# Fitting a minibinder to a HEPN domain protein

An arginine juts from one helix of the target, near a tryptophan and a second arginine, making a patch that is both charged and greasy. The target is a SAV-6107-like HEPN domain-containing protein from Corynebacterium, possibly just one domain of it, and the binder has 77 residues.

Target sequence: MAQGATGSVARMSRSHKGGAVPPETFVIEAERLLELSRTDLVREERLTWAYRAALRAAGAVIQFARKKRRRLPPGSAWEKVRALTGDEEMETWCLRFAPHARLVAQVEMGLVPELSEEQVTEVYQDACNFLDAVRGRVGYLPEVA

Starting binder: DEEVRRILDRLEREFIRIARRRRLNRRQVRILLRFFYRRFDREVEEARGGGRALSEDEAIIYFSDFLDTVSFALEDF

A model of the two together, with the target as the first chain:
């Protein structure tokens, strides 16, 4: 019998302390959000889906790099990535996503009257490229294609 | 549910710490709280749609980014 499917629902039966989400869950979620970003008809939603996918990819890195630690470092997701990895590649990605995070927040608050397609495409492409790098770092292999 | 409330309590403490660090005024805090609760409800519902409950790890990761970024935007971007 294939297993996997039954474990996803019952993860909190005995221990409520820390459902440590495995990196693979974050990668799968990132892939799903990128597909939503590719297909949404609303430009602001495409931007938001793309950035949230990058956050899922960052979550995969965080969970992979935290290993057995129970507490995550303080700060934003990107600050957590930086603290847990400490390498130049991840630092470069964190710097690249900082302005994207600000743009998304402004859009969600209604402060960007003319969001351009170029801005959305840049975030989408960066999210795709980051997820590719993350898959390599965490050793994710797609299930059956 | 009880786990969702525990997560929310944890995030609310982080919210207060960030609001104090950024010295947000009362109006800014009220705006940030509205976005915070809306986003929290959305994340809970999206996890449920994927057949799972939102975990504390997910909540901390997604919301530490959200709270920091939105509070920064409120400082007059």
């Amino acid at each position: 019998m294939a297993q996997g499917a039954t474990g996803s629902v019952a993860r909190m039966s005995r221990s409520h302390k820390g459902g440590a989400v495995p990196p693979e869950t974050f990668v799968i979620e990132a892939e799903r959000l990128l597909e939503l970003s590719r297909t949404d008809l609303v430009r602001e939603e495409r931007l938001t889906w793309a950035y949230r996918a990058a956050l899922r990819a960052a979550g995969a890195v965080i969970q992979f790099a935290r290993k057995k630690r129970r507490r995550l470092p303080p700060g934003s997701a990107w600050e957590k990535v930086r603290a847990l990895t400490g390498d130049e590649e991840m630092e470069t990605w964190c710097l690249r996503f900082a302005p994207h995070a600000r743009l998304v927040a402004q859009v969600e608050m209604g402060l960007v009257p003319e969001l351009s397609e170029e801005q959305v495409t840049e975030v989408y492409q960066d999210a795709c490229n980051f997820l590719d790098a993350v898959r390599g770092r965490v050793g994710y292999l797609p299930e059956v294609a | 549910d009880e786990e969702v409330r525990r997560i929310l309590d944890r995030l609310e403490r982080e919210f207060i710490r960030i609001a104090r660090r950024r010295r947000l005024n009362r109006r800014q805090v009220r705006i940030l709280l509205r976005f915070f609760y809306r986003r929290f409800d959305r994340e809970v519902e999206e996890a449920r749609g994927g057949g799972r409950a939102l975990s504390e790890d997910e909540a901390i990761i997604y919301f530490s980014d959200f709270l920091d970024t939105v509070s920064f935007a409120l400082e007059d971007f």

Every structure here, and every gain, loss or lack of change, is computed rather than measured. Each variant is built on the running best and compared with it. Swapped residues belong to the binder, and the partners they touch belong to the target.

## Helix 3 and the end of helix 2

Problem: Ile60, in helix 3, only grazes the target's Leu72 and Lys80. What does leucine in its place do?

Solution: Predicted affinity holds steady, and isoleucine stays. Leucine grazes the same pair, so the branching of this side chain seems to matter little.

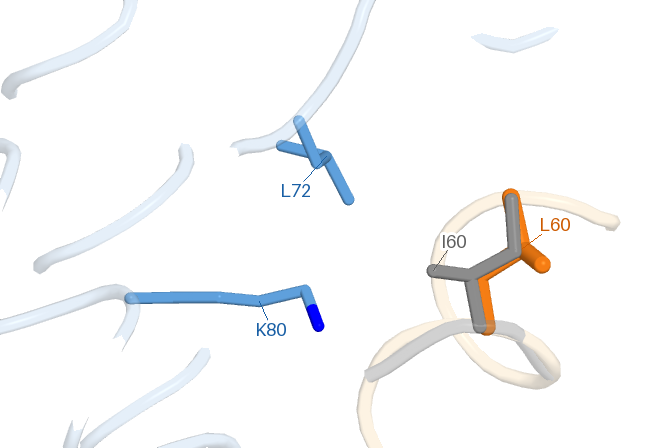
Leucine in place of Ile60 near target Leu72 and Lys80, with the old side chain gray, the new one orange and target residues blue. These views use one predicted model apiece and draw its polar contacts as dashes; the text counts only contacts that most of the models share.

Problem: Glu46, in helix 2, rests on the target's Trp49 and forms a salt bridge with its Arg52. How does threonine fare in its place?

Solution: Predicted affinity rises sharply, and this variant becomes the running best. Thr46 packs against target Leu33 and Arg52, hydrogen bonds to that arginine, and makes a backbone hydrogen bond to Arg32. A short side chain with both a hydroxyl and a methyl group probably fits this partly greasy spot better than an acid does.

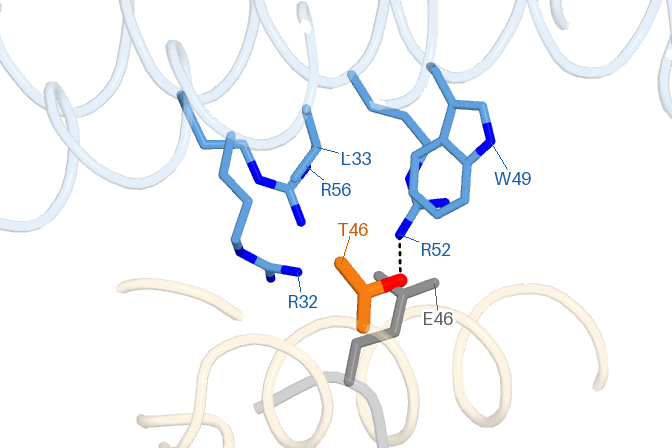
Threonine in place of Glu46, with target Arg32, Leu33, Trp49 and Arg52.

## Along helices 3 and 4

Problem: Asp76, in helix 4, brushes the target's Gln106. What follows from glutamine in its place?

Solution: The swap is predicted to be harmless but is not kept. Gln76 lies against target Leu111, a contact apparently too peripheral to count.

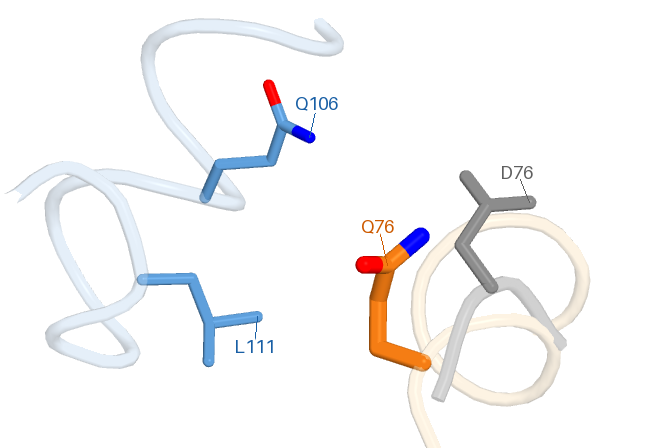
Glutamine in place of Asp76, with target Gln106 and Leu111.

Problem: Asp57, in helix 3, hydrogen bonds to the target's Gln63 and Val21 backbone and pairs with Arg66. Asp68, in helix 4, sits near the like charge of Glu79. What about glutamate in place of Asp57 and phenylalanine in place of Asp68?

Solution: The pair is expected neither to help nor to hurt, and is dropped. Glu57 keeps those bonds and adds target Ala20, while Phe68 rests on Ser76. Removing a likely repulsion brings no net gain, which the contacts do not explain.

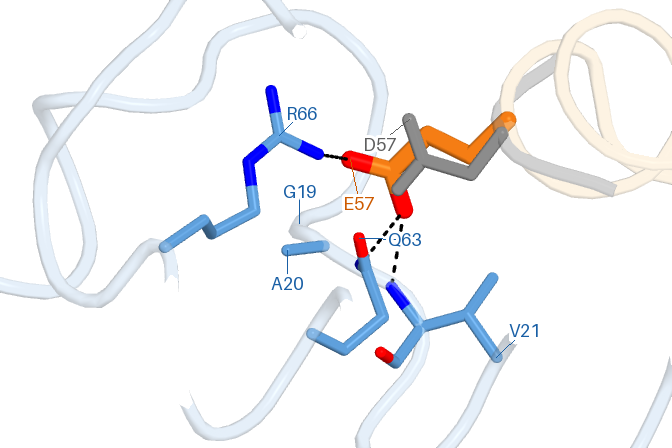
Glutamate in place of Asp57, with target Ala20, Val21, Gln63 and Arg66.

Problem: Ser55, in a loop, skims the target's Val21, and Glu58, in helix 3, leans on Phe26. What comes of alanine in place of Ser55 and glutamine in place of Glu58?

Solution: Predicted affinity stays level, so neither is kept. Ala55 remains marginal, and Gln58 packs on target Val21 and Phe26. The binder's Asp57 loses its salt bridge, perhaps offsetting the added packing.

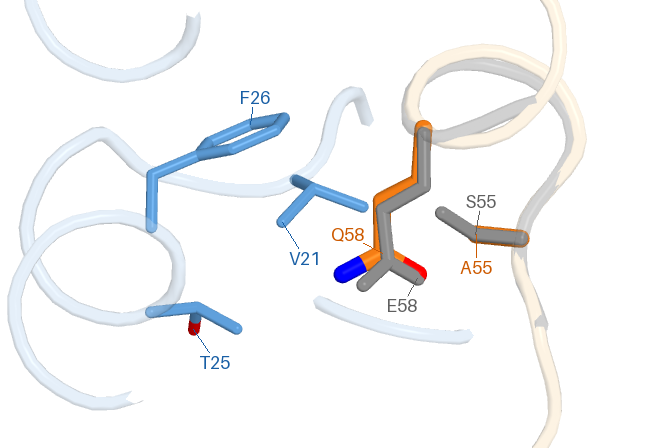
Alanine in place of Ser55 and glutamine in place of Glu58, with target Val21, Thr25 and Phe26.

Problem: Asp76 has only its faint contact with the target's Gln106. Does glutamate in its place change anything?

Solution: Predicted affinity hardly moves, and aspartate remains. The longer acid hydrogen bonds to Gln106, but such a bond may be worth little more than one to water.

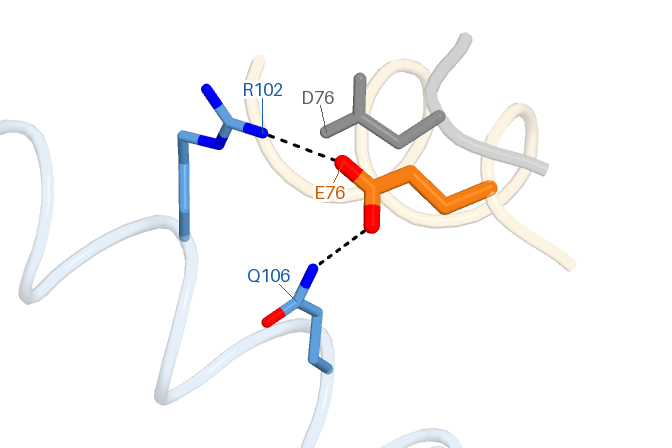
Glutamate in place of Asp76, with target Arg102 and Gln106.

## Helix 2 and the loop before helix 4

Problem: Thr46 touches the target's Arg32, Leu33 and Arg52. Asp65, in a loop, packs on Tyr51 and Leu55 and hydrogen bonds to the tyrosine. What happens with aspartate in place of Thr46 and glycine in place of Asp65?

Solution: Predicted affinity falls steeply, and both are discarded. Asp46 trades threonine's contacts for packing on target Trp49 and a salt bridge to Arg52, while Gly65 only brushes Ser76 and Ala77. Either swap could be responsible, though the acid resembles the earlier glutamate.

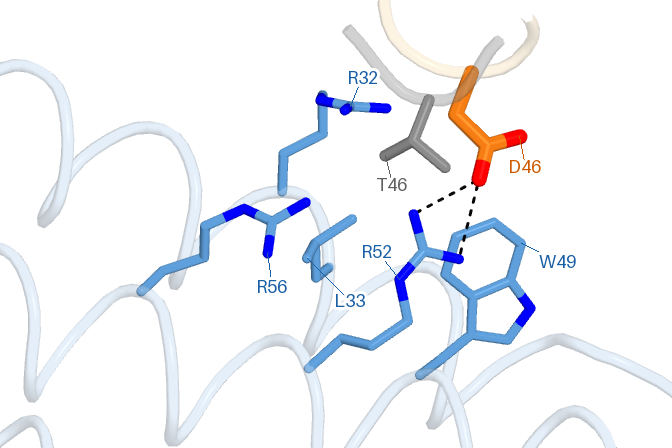
Aspartate in place of Thr46, with target Arg32, Leu33, Trp49 and Arg52.

Problem: Phe35, in helix 2, packs on the target's Met109, while Val70, in helix 4, scarcely reaches Ala105 and Met109. What does leucine in place of each do?

Solution: Together they are predicted to be harmless, and neither is retained. Leu35 draws back from Met109 as Leu70 settles onto it and Ala105, so the changes may cancel.

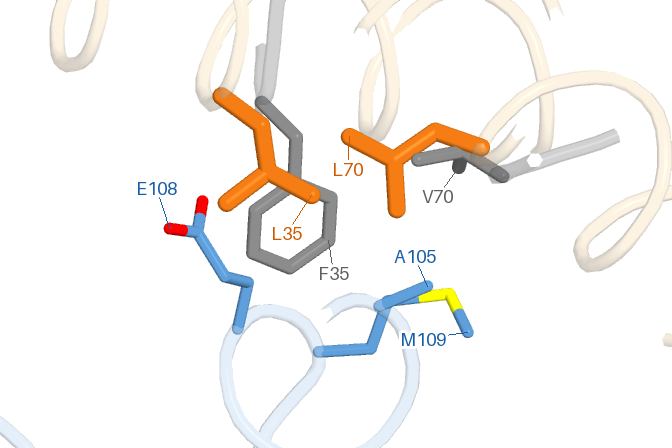
Leucine in place of both Phe35 and Val70, with target Ala105, Glu108 and Met109.

Problem: Thr46 still meets the target's Arg32, Leu33 and Arg52, and Asp65 its Tyr51 and Leu55. What about glutamate in place of Thr46 with glycine in place of Asp65?

Solution: This variant is expected to hurt badly and is set aside. Glu46 returns to target Trp49 and Arg52, and Gly65 makes little contact. The binder shifts, and its Tyr62 loses Phe26 and a hydrogen bond to Arg56. Undoing the threonine swap could account for much of the loss, leaving glycine's share unknown.

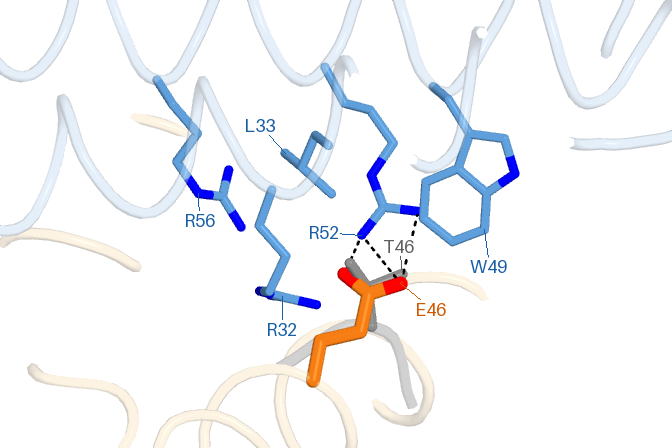
Glutamate in place of Thr46, with target Arg32, Leu33, Trp49 and Arg52.

Problem: Asp65 lies against the target's Tyr51 and Leu55. How does tyrosine in its place fare alone?

Solution: Predicted affinity is about the same, and aspartate stays. The ring packs on target Pro74 and Gly75 instead, suggesting that the old contacts are replaceable.

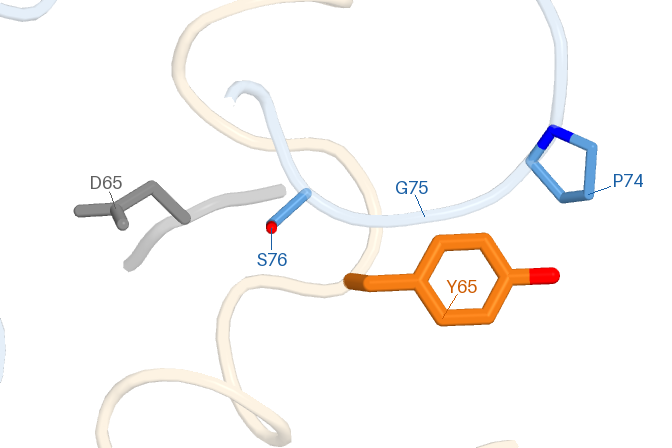
Tyrosine in place of Asp65, with target Pro74, Gly75 and Ser76.

## Around the face of helix 4

Problem: Val29, in helix 2, has no lasting target contact, and Phe77, the last residue, rests on the target's Leu111. What follows from threonine in place of Val29 and glutamine in place of Phe77?

Solution: The pair is predicted to be neutral and is not kept. Neither new residue holds a contact, so the terminal ring seems dispensable.

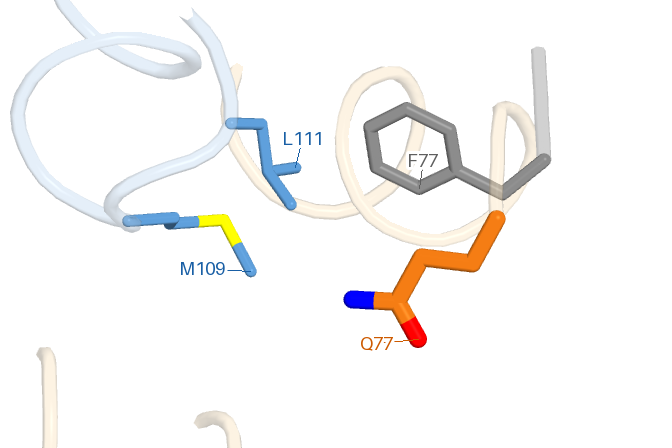
Glutamine in place of Phe77, with target Met109 and Leu111.

Problem: In helix 4, Val70 grazes the target's Ala105 and Met109, and Ala73 grazes Ala105 and Gln106. What comes of asparagine in place of Val70 and leucine in place of Ala73?

Solution: Predicted affinity rises, and both swaps join the running best. Asn70 only brushes Ala105, but Leu73 packs on Ala105, Gln106 and Met109. The binder shifts, bringing its Phe35 onto Ala105 and its Arg42 into a salt bridge with Glu108. Leucine plausibly covers greasy surface that alanine cannot reach, though neither swap is tested alone.

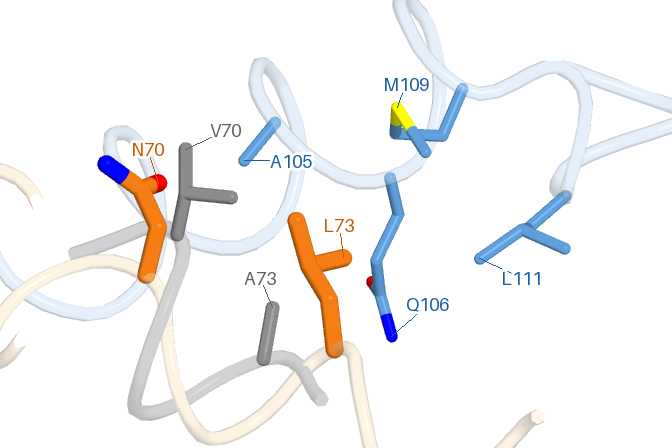
Asparagine in place of Val70 and leucine in place of Ala73, with target Ala105, Gln106 and Met109.

Problem: Glu12, in helix 1, has no steady partner, and Thr69, in helix 4, skims the target's Ser76. What about glutamine in place of Glu12 and leucine in place of Thr69?

Solution: The combination is predicted to be harmful and is dropped. Gln12 still has no partner, while Leu69 packs on target Ala101 and Ala105. The binder moves, separating its Phe35 from Ala105 and its Arg42 from Glu108, and its Arg39 nears the like charge of target Arg52. Leucine's bulk may cause this, but the swaps are not separated.

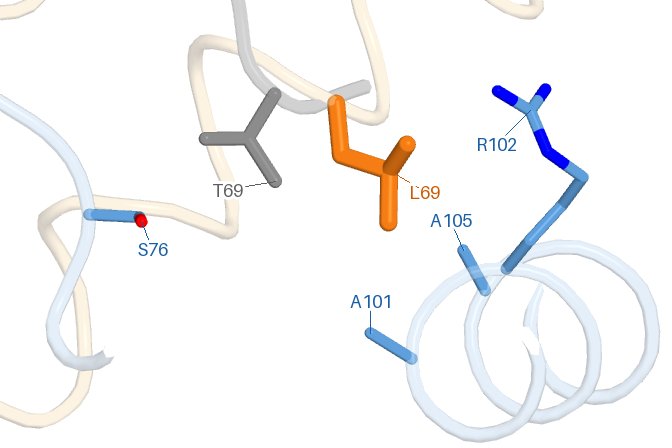
Leucine in place of Thr69, with target Ser76, Ala101 and Ala105.

Problem: Phe35 now covers the target's Ala105, Glu108 and Met109, while Ser64, in a loop, brushes Gly75, Ser76 and Lys80. What happens with alanine in place of Phe35 and glycine in place of Ser64?

Solution: Predicted affinity is little changed, and neither is adopted. Ala35 keeps only Met109, and Gly64 stays marginal. New contacts by the binder's Arg42 and Thr46 may make up for the missing ring.

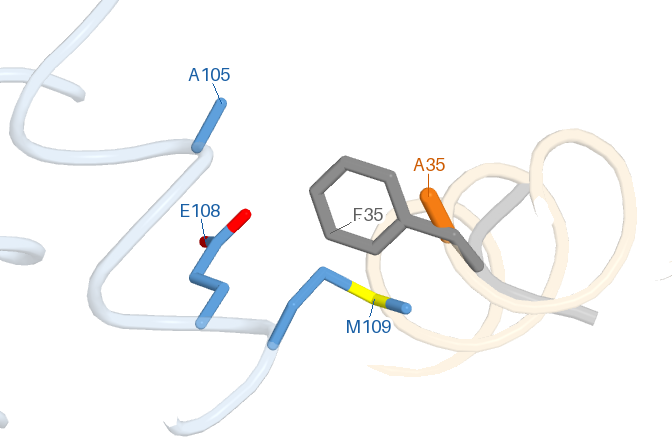
Alanine in place of Phe35, with target Ala105, Glu108 and Met109.

## The loops and helix 3

Problem: The binder's own Arg52, in a loop, packs on the target's Thr25 and Glu29 and forms a salt bridge with the latter. What does histidine in its place do?

Solution: It is expected to make no real difference, so arginine stays. His52 keeps only the packing on Glu29, suggesting that this salt bridge adds little.

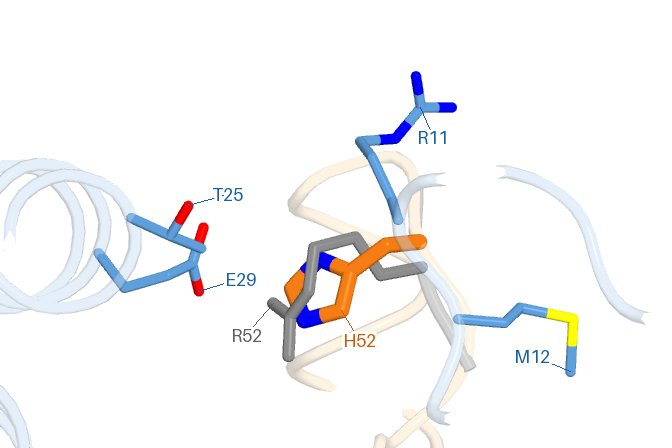
Histidine in place of the binder's Arg52, with target Thr25 and Glu29.

Problem: Ser64 lightly touches the target's Gly75, Ser76 and Lys80. How does glycine in its place fare alone?

Solution: The swap is predicted to be harmless but is not kept. Glycine brushes the same residues, so the hydroxyl appears unnecessary.

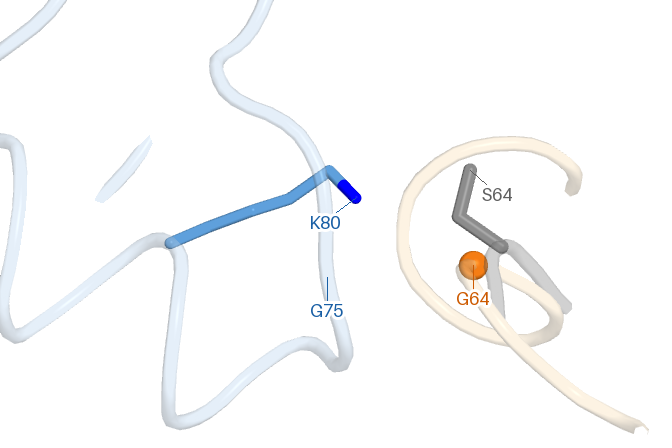
Glycine in place of Ser64, with target Gly75 and Lys80.

Problem: Asp57 packs against and hydrogen bonds to the target's Val21 and Gln63, and pairs with Arg66. What follows from serine in its place?

Solution: Predicted affinity neither rises nor falls appreciably, and aspartate remains. Ser57 retains only the packing on Val21. The lost bonds may barely repay the cost of stripping water from the charges.

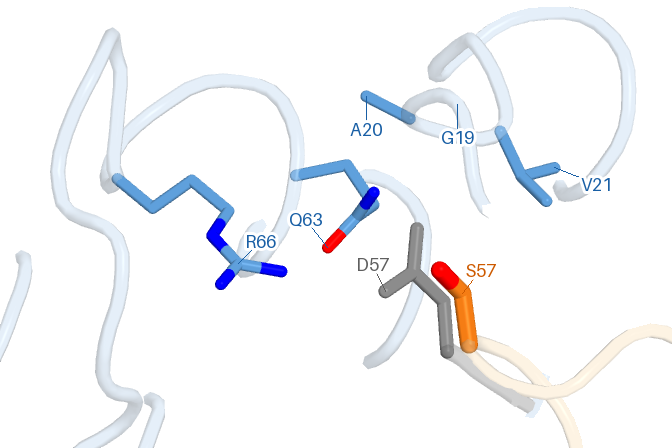
Serine in place of Asp57, with target Val21, Gln63 and Arg66.

## The whole interface

The best design carries Thr46, Asn70 and Leu73. Its predicted affinity is far above that of the start, and its interface is modelled with confidence.

Final binder: DEEVRRILDRLEREFIRIARRRRLNRRQVRILLRFFYRRFDREVETARGGGRALSEDEAIIYFSDFLDTNSFLLEDF

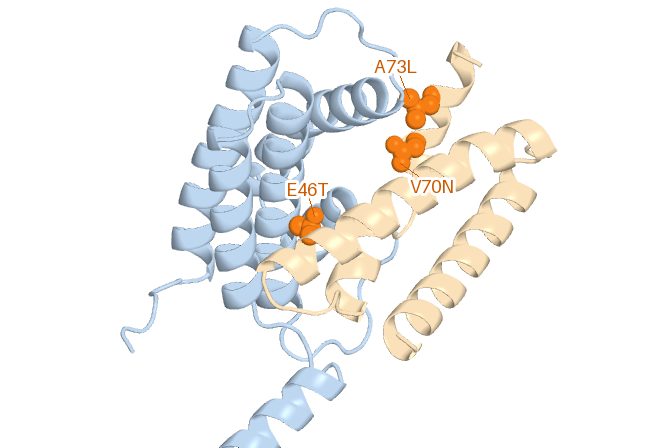
The final complex, with the target pale blue, the binder pale orange and the side chains that differ from the start as orange spheres.

The predictions most strongly favor threonine, small and uncharged, at binder position 46, against the target's Arg32, Leu33 and Arg52. They also favor leucine at 73 on the target's Ala105 and Met109, together with asparagine at 70.

Other modelled contacts come from positions that are never swapped, so their importance is inferred. The binder's hydrophobic Ile61 and aromatic Tyr62 cover target Phe26 and its neighbors, and its Phe72 rests on Arg102, Ala105 and Gln106. The binder's Glu43 pairs with target Arg52 and Arg56, and its Arg39 and Arg42 pair with Glu108.

Binder positions 52, 57, 60, 64 and 76 tolerate the swaps tried, and extra bonds or packing at 76 bring no predicted gain. The predictions argue against an acid at 46 despite its salt bridge, and against leucine at 69 combined with glutamine at 12. Glycine at 65 remains suspect, since it appears only alongside an acid at 46.